The target is a bacterial pectin degradation protein: MFVLDSQIASEELDNGVVRKIKGYIDDLMLVELTWKAGQEGVLHHHPHRQCDYVVKGRFEVTLGGEKRALGPGDCFYVKADVPHGVKALEDGGVLLDIFTPMREDFIK

The starting binder is a nanobody, numbered sequentially along its chain: QLQLVESGGGLVQAGGSLRLSCTASGSTYAMGWFRQGPGKEREFVAVIFLSDGYTYYVDSVKGRFTISRDNAKNTLYLQMNSLKSEDTAVYYCAAAPSTPSSFTYWGKGTRVTVSS

Predicted starting complex, target first:
Amino acid sequence: MFVLDSQIASEELDNGVVRKIKGYIDDLMLVELTWKAGQEGVLHHHPHRQCDYVVKGRFEVTLGGEKRALGPGDCFYVKADVPHGVKALEDGGVLLDIFTPMREDFIK
Amino acid sequence: QLQLVESGGGLVQAGGSLRLSCTASGSTYAMGWFRQGPGKEREFVAVIFLSDGYTYYVDSVKGRFTISRDNAKNTLYLQMNSLKSEDTAVYYCAAAPSTPSSFTYWGKGTRVTVSS
């Protein structure tokens, strides 16, 4: 399955972050998030395992009680239900989120 | 500003128990415990999410420590059982508001010493 960026609708979330669901097959999902400086992903947990990749910008990441600033090329991995949160440090920051199983709560 | 006040630290024998308390001056999204042992960096111990009661622990304390909260008293607890010398540390209460996404409010800490 191919997914073309030009064909994906973006959605502005309640926290101002812009989400593009880049697609999913079976229980694997790719999501792109675009951030402005100071926007935050609230500290939360979910059963979905997650891998994040920083495409652009810088982010302060809280993961399992640790905190670290990440930049382009850096990533972090979230085991099931490990608490995590994100704060964008720069305008135009871009994260890719990979989930398994897929985030069905993002659909609809 | 949210204020956090810890109590309940002290000297205890290995294998013993101790309960820490932390009183908060207001509501938060999540509360947790961190600790700093001699010559070590501060490390995460446990968190409780106030909305759903979900708890999470660092592996080294699972099965021995229990985090809980009394919502009516705005008080966070850490029940520490089967204490080991490695648990000797200053224990800090911390709170994470809904924004920002990290622990931004901290108590001054309470000392726990586990003697062999």

Every structure and every change in binding described here is a computed prediction rather than a measurement.

Q: The starting binder has no reliable placement on the target. If edits Y54R and S98N go in, is the predicted complex more or less stable?

A: Less stable, so the starting design stays. This candidate also lacks a credible pose, leaving no contacts to explain the drop.

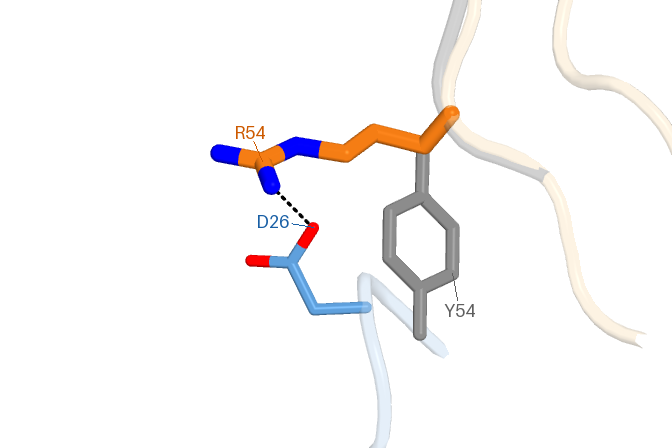
Y54R is shown with target Asp26, the old binder laid onto the new pose (old side chain gray, new one orange, target residues blue). Only one of the repeated predictions is pictured each time, with dashes for its possible hydrogen bonds; the description keeps to bonds found in a majority of the models.

Q: Claim: a candidate with F49I, D52Y and Y54T, at positions with no established contacts, is predicted to bind about as well as the starting design. True or false?

A: False; it is predicted to bind worse and is discarded. Its placement stays uncertain, and no single edit can be blamed.

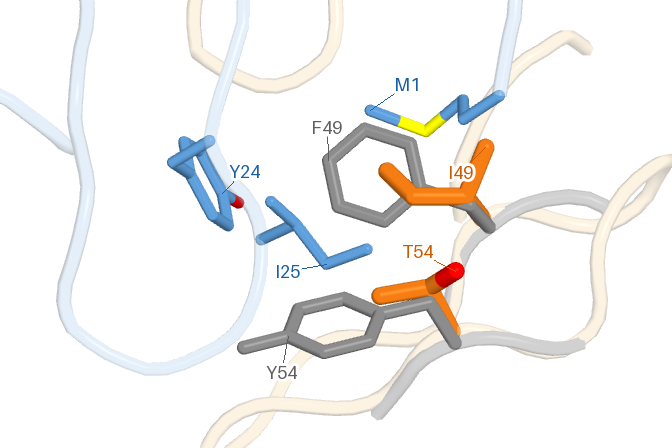
F49I and Y54T appear with target Met1, Tyr24 and Ile25, the old binder laid onto the new pose.

Q: F49Y adds a hydroxyl to binder Phe49, whose partners are unknown so far. Should I prioritize it?

A: No; predicted binding falls, and the starting design remains. Without a dependable pose, the cause is unclear.

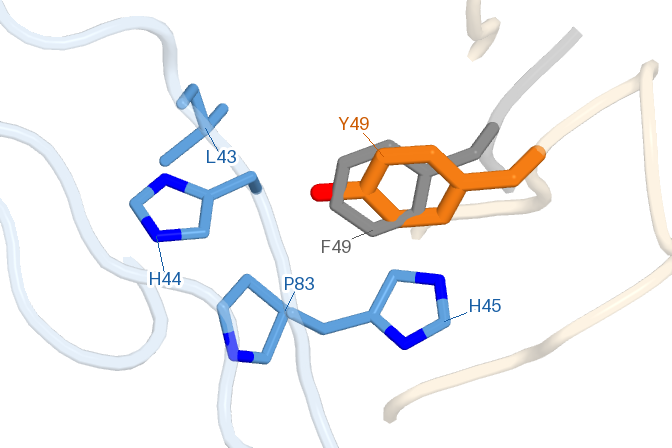
F49Y is shown with target Leu43, His44, His45 and Pro83.

Q: A30W puts a large indole ring in place of the methyl of binder Ala30, which has no assignable contact. Would you keep this candidate or drop it?

A: Keep it; predicted binding improves, making it the best design so far. The binder now takes a defined position, with its Trp30 against target Leu43. The broad ring probably covers hydrophobic surface that alanine cannot reach.

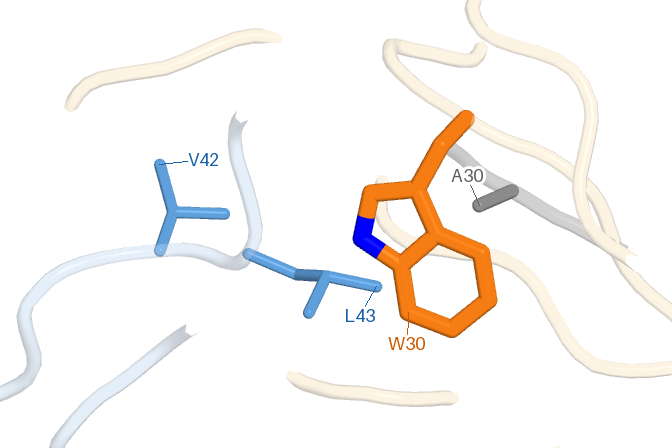
A30W is shown with target Val42 and Leu43.

Q: In this pose, binder Asp52 hydrogen-bonds to target His45. Binder Tyr54 rests against target His45 and Asp81, hydrogen-bonding to the latter's backbone, while binder Tyr56 covers target Gly64 and Pro83. With D52Y, Y54S and Y56S, is the modelled complex more or less stable?

A: Far less stable, so the edits are dropped. The defined pose disappears. Serines are probably too short to replace the rings, and the carboxylate is gone too, but these effects cannot be separated.

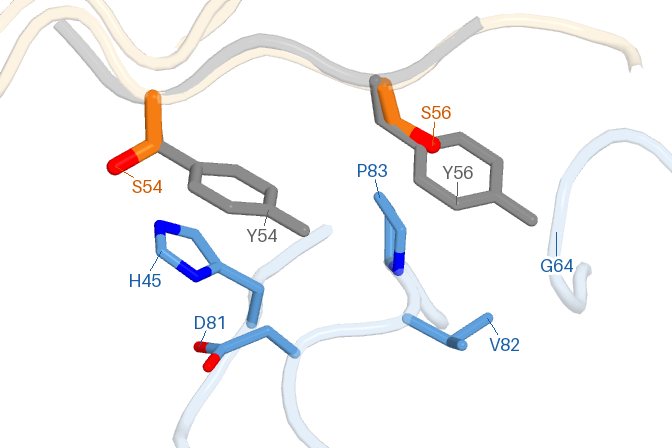
Y56S and Y54S are laid onto the earlier pose with target His45, Gly64, Asp81, Val82 and Pro83.

Q: Binder Trp30 meets target Leu43, binder Tyr54 meets target His45 and Asp81, and binder Pro100 grazes target Asp14. Claim: W30A, Y54F and P100Y together leave predicted binding about the same. True or false?

A: False; predicted binding is far worse, and the candidate is rejected. No reliable pose remains. Undoing the helpful A30W is a plausible cause, although the other edits may contribute.

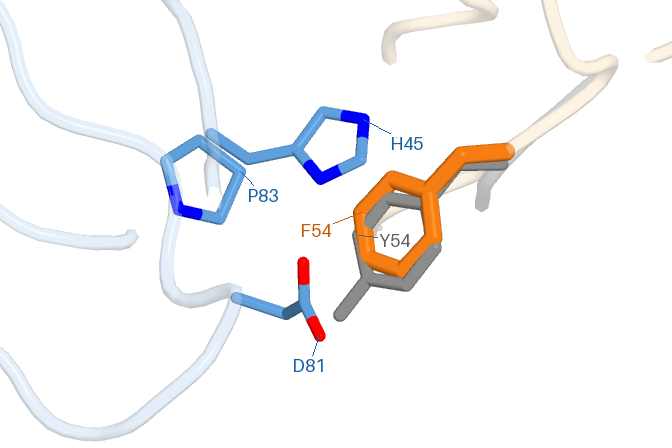
Y54F is shown with target His45, Asp81 and Pro83.

Q: Y54N removes the binder's ring beside target His45 and Asp81, and Y56L the one over target Gly64 and Pro83. Should I prioritize this pair?

A: No, deprioritize it; expected binding falls sharply. The binder can no longer be placed with confidence. Leucine is hydrophobic and asparagine can hydrogen-bond, so the missing feature may be broad aromatic surface at one or both positions.

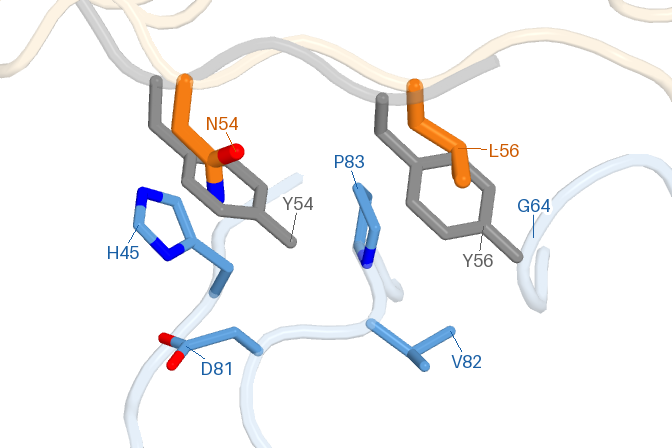
Y56L and Y54N appear with target His45, Gly64, Asp81, Val82 and Pro83.

Q: Binder Tyr29 leans on target Val42 nearby, but the next edits are Y56M and T99V. Binder Tyr56 lies on target Gly64 and Pro83, whereas binder Thr99 has no lasting contact. Would you keep this candidate or drop it?

A: Drop it; predicted binding suffers badly, and the pose becomes uncertain. Flexible methionine may be a poor substitute for a rigid ring, though T99V could share responsibility.

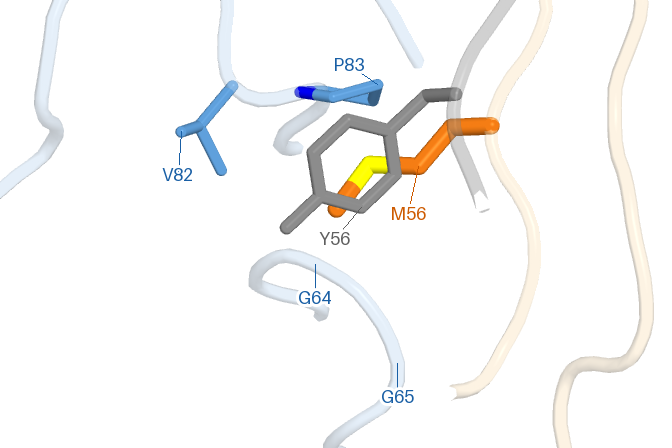
Y56M is shown with target Gly64, Gly65, Val82 and Pro83.

Q: Y29V shrinks the binder residue touching target Val42, and Y56E puts an acid where a ring meets target Gly64 and Pro83. Is the predicted complex more or less stable?

A: Much less stable, so neither edit is kept. No clear binding mode survives. Burying a charge against glycine and proline is likely costly, and the shorter residue 29 may lose its contact too.

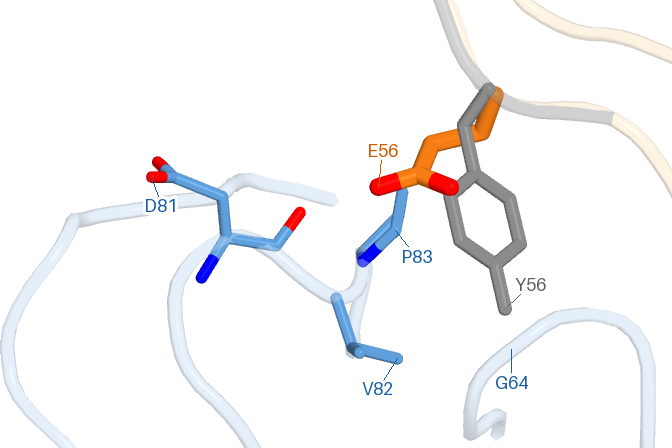
Y56E is laid onto the earlier pose with target Gly64, Asp81, Val82 and Pro83.

Q: Y54R alone replaces the binder tyrosine beside target His45 and Asp81. Claim: this candidate and the best design so far are predicted to bind about equally. True or false?

A: False; the candidate is predicted to bind far worse and is set aside. Although arginine could in principle pair with target Asp81, no trustworthy pose emerges. This suggests that the site rewards aromatic packing more than an opposite charge.

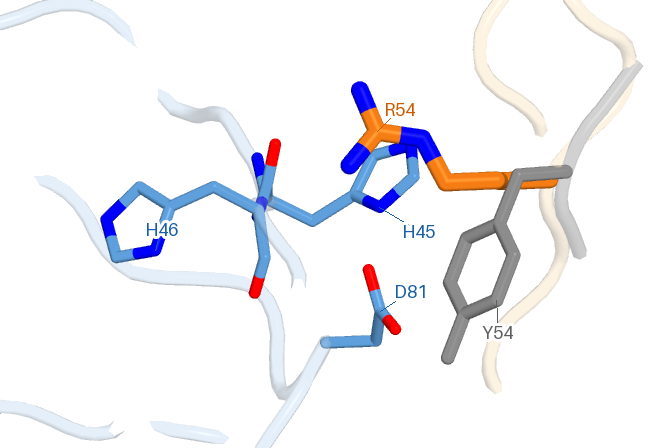
Y54R is laid onto the earlier pose with target His45, His46 and Asp81.

Q: Should I prioritize Y56R, which changes only the binder tyrosine covering target Gly64 and Pro83?

A: No; predicted binding falls steeply, and the placement becomes unreliable. This single edit shows that position 56 matters in its own right. Aromatic rings often stack well on proline and on the exposed backbone of glycine, which probably suit a flexible, charged chain less.

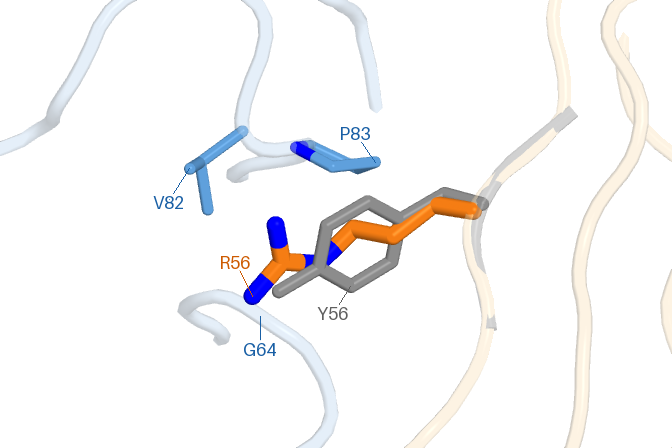
Y56R is laid onto the earlier pose with target Gly64, Val82 and Pro83.

Q: Binder Tyr29 contacts target Val42, binder Asp52 hydrogen-bonds to target His45, and binder Ser102 brushes target Glu40. Would you keep or drop a candidate with Y29V, D52E and S102G?

A: Drop it; modelled binding suffers greatly, so the best design so far still carries only A30W. The candidate has no settled pose. Lost packing, an overlong acid and a looser loop are all possible causes.

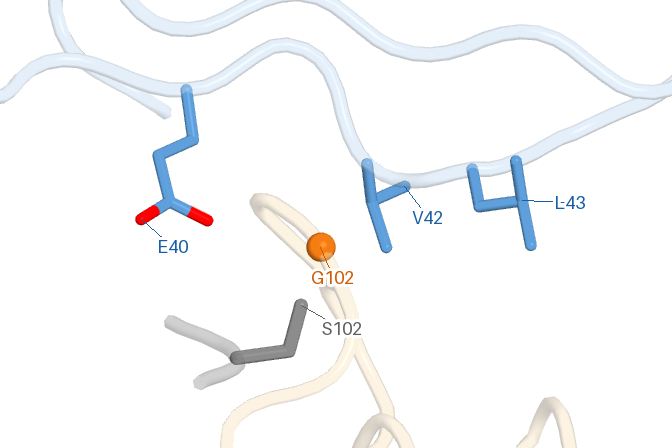
S102G is laid onto the earlier pose with target Glu40, Val42 and Leu43.

Q: Y54F removes the binder hydroxyl at target Asp81, and P100V replaces the proline that skims target Asp14. Is the predicted complex more or less stable?

A: More stable, and both edits carry forward. Binder Phe54 loses the hydrogen bond but still lies against target His45 and Asp81, while binder Val100 makes fuller contact with target Asp14. The ring at 54 thus seems more important than its hydroxyl, although the gain belongs to the pair.

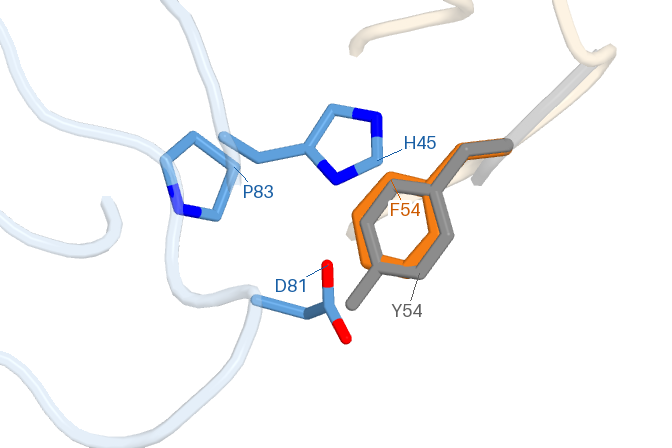
Y54F appears with target His45, Asp81 and Pro83.

Q: Binder Ser98, Thr99 and Ser101 now each make only glancing contact with target Val42. Claim: S98T, T99S and S101Y leave predicted binding about equal. True or false?

A: False; the candidate is predicted to bind far better and becomes the best design so far. Binder Tyr101 nestles among target Leu13, Val17, Trp35 and Gly41, and its backbone hydrogen-bonds to that of target Asn15. Binder Ser99 hydrogen-bonds to target Asp14, while binder Thr98 has no persistent partner.

Elsewhere, binder Tyr29, Trp30 and Phe44 gain contacts with target His44, Val42 and Leu43, respectively, while binder Val100 and Ser102 lose their packing against target Asp14 and Glu40. Covering a hydrophobic patch with the new ring is a likely reason for the gain, but none of these edits is tested alone.

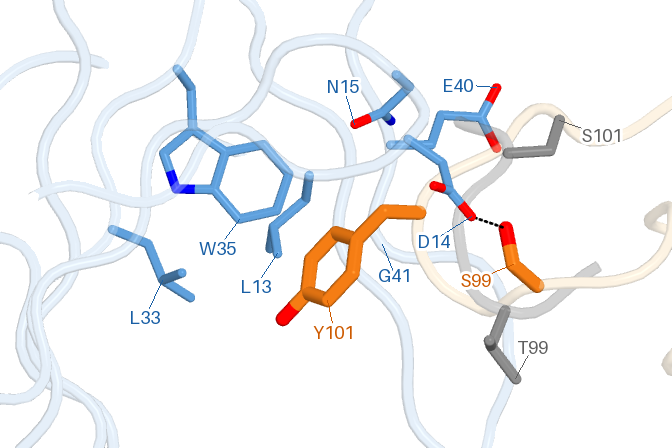
S101Y and T99S appear with target residues including Leu13, Asp14, Asn15, Trp35 and Gly41, the old binder laid onto the new pose.

Q: Binder Gly53 makes no consistent contact with the target. Should I prioritize G53D?

A: No, leave it out; predicted binding falls sharply. Binder Asp53 finds no steady partner either, but the pose shifts. Binder Tyr56 gains contact with target Val82, and the backbones of binder Val100 and Tyr101 gain hydrogen bonds to target Leu43 and Glu40. However, binder Tyr29 leaves target His44, and target Leu43 loses both its packing with binder Phe44 and its backbone hydrogen bond with binder Trp30. Glycine may permit a loop shape that aspartate disturbs.

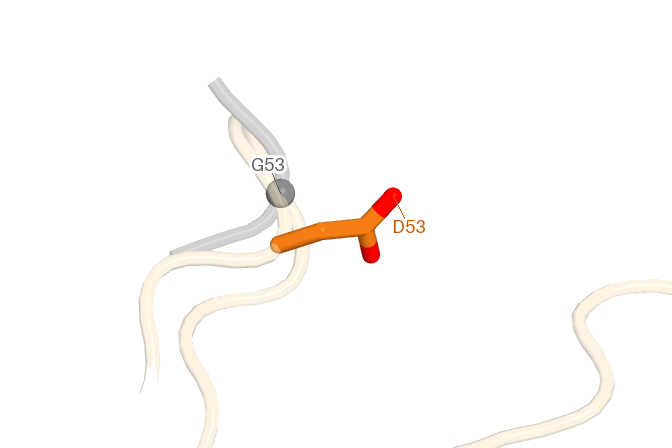
G53D is shown with no target residue close enough to draw.

Q: Binder Trp30 covers target Val42 and Leu43, hydrogen-bonding to the latter's backbone. Binder Phe54 meets target His45, Asp81 and Pro83, and binder Phe103 meets target Asn15 and Glu40. Would you keep or drop a candidate with W30Y, F54Y and F103K?

A: Keep it; predicted binding improves. Binder Tyr30 retains the packing without the hydrogen bond. Binder Tyr54 lies against target His45 and Asp81 and regains its bond to the Asp81 backbone, while target Pro83 trades contact with binder residue 54 for binder Val47. Binder Lys103 only grazes target Glu40 and Val42. The restored hydrogen bond and a positive charge near that glutamate may both help, but their shares are unknown.

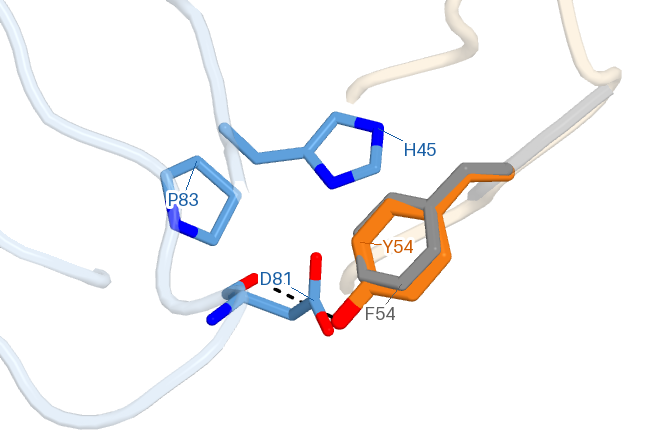
F54Y is shown with target His45, Asp81 and Pro83.

The best design overall carries A30Y, S98T, T99S, P100V, S101Y and F103K, and is predicted to bind far better than the start, with a confidently modelled interface: QLQLVESGGGLVQAGGSLRLSCTASGSTYYMGWFRQGPGKEREFVAVIFLSDGYTYYVDSVKGRFTISRDNAKNTLYLQMNSLKSEDTAVYYCAAAPTSVYSKTYWGKGTRVTVSS

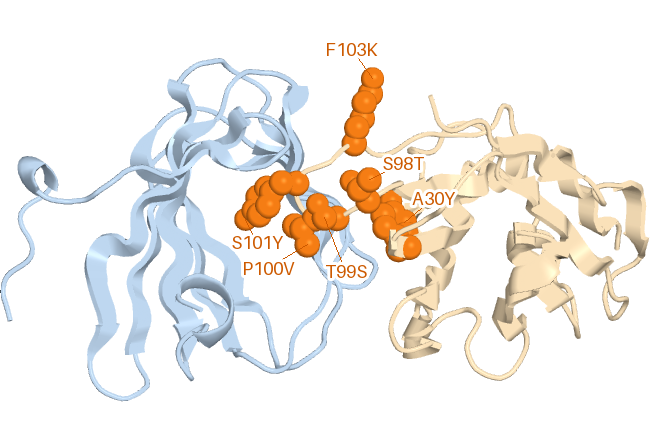
The whole final complex shows the target in pale blue and the binder in pale orange, with side chains that differ from the start as orange spheres.

Against this target, the predictions favor aromatic side chains at several binder positions: tryptophan or tyrosine at 30 for target Val42 and Leu43, tyrosine or phenylalanine at 54 for target His45 and Asp81, and tyrosine at 56 for target Gly64 and Pro83. Binder Tyr29 and Phe49 add rings along target Val42 to His45, and binder Asp52 hydrogen-bonds to that histidine.

They also favor, as a group, binder Tyr101 on the hydrophobic patch at target Leu13 and Val17, a small polar Ser99 bonding to target Asp14, and Val100 against target Gly41 and His44. Backbone hydrogen bonds to target Asn15 and Val42 appear to secure this binder loop. The predictions argue against alanine at 30, non-aromatic replacements at 54 or 56 (most clearly arginine), aspartate in place of Gly53 and, on weaker evidence, tyrosine at 49.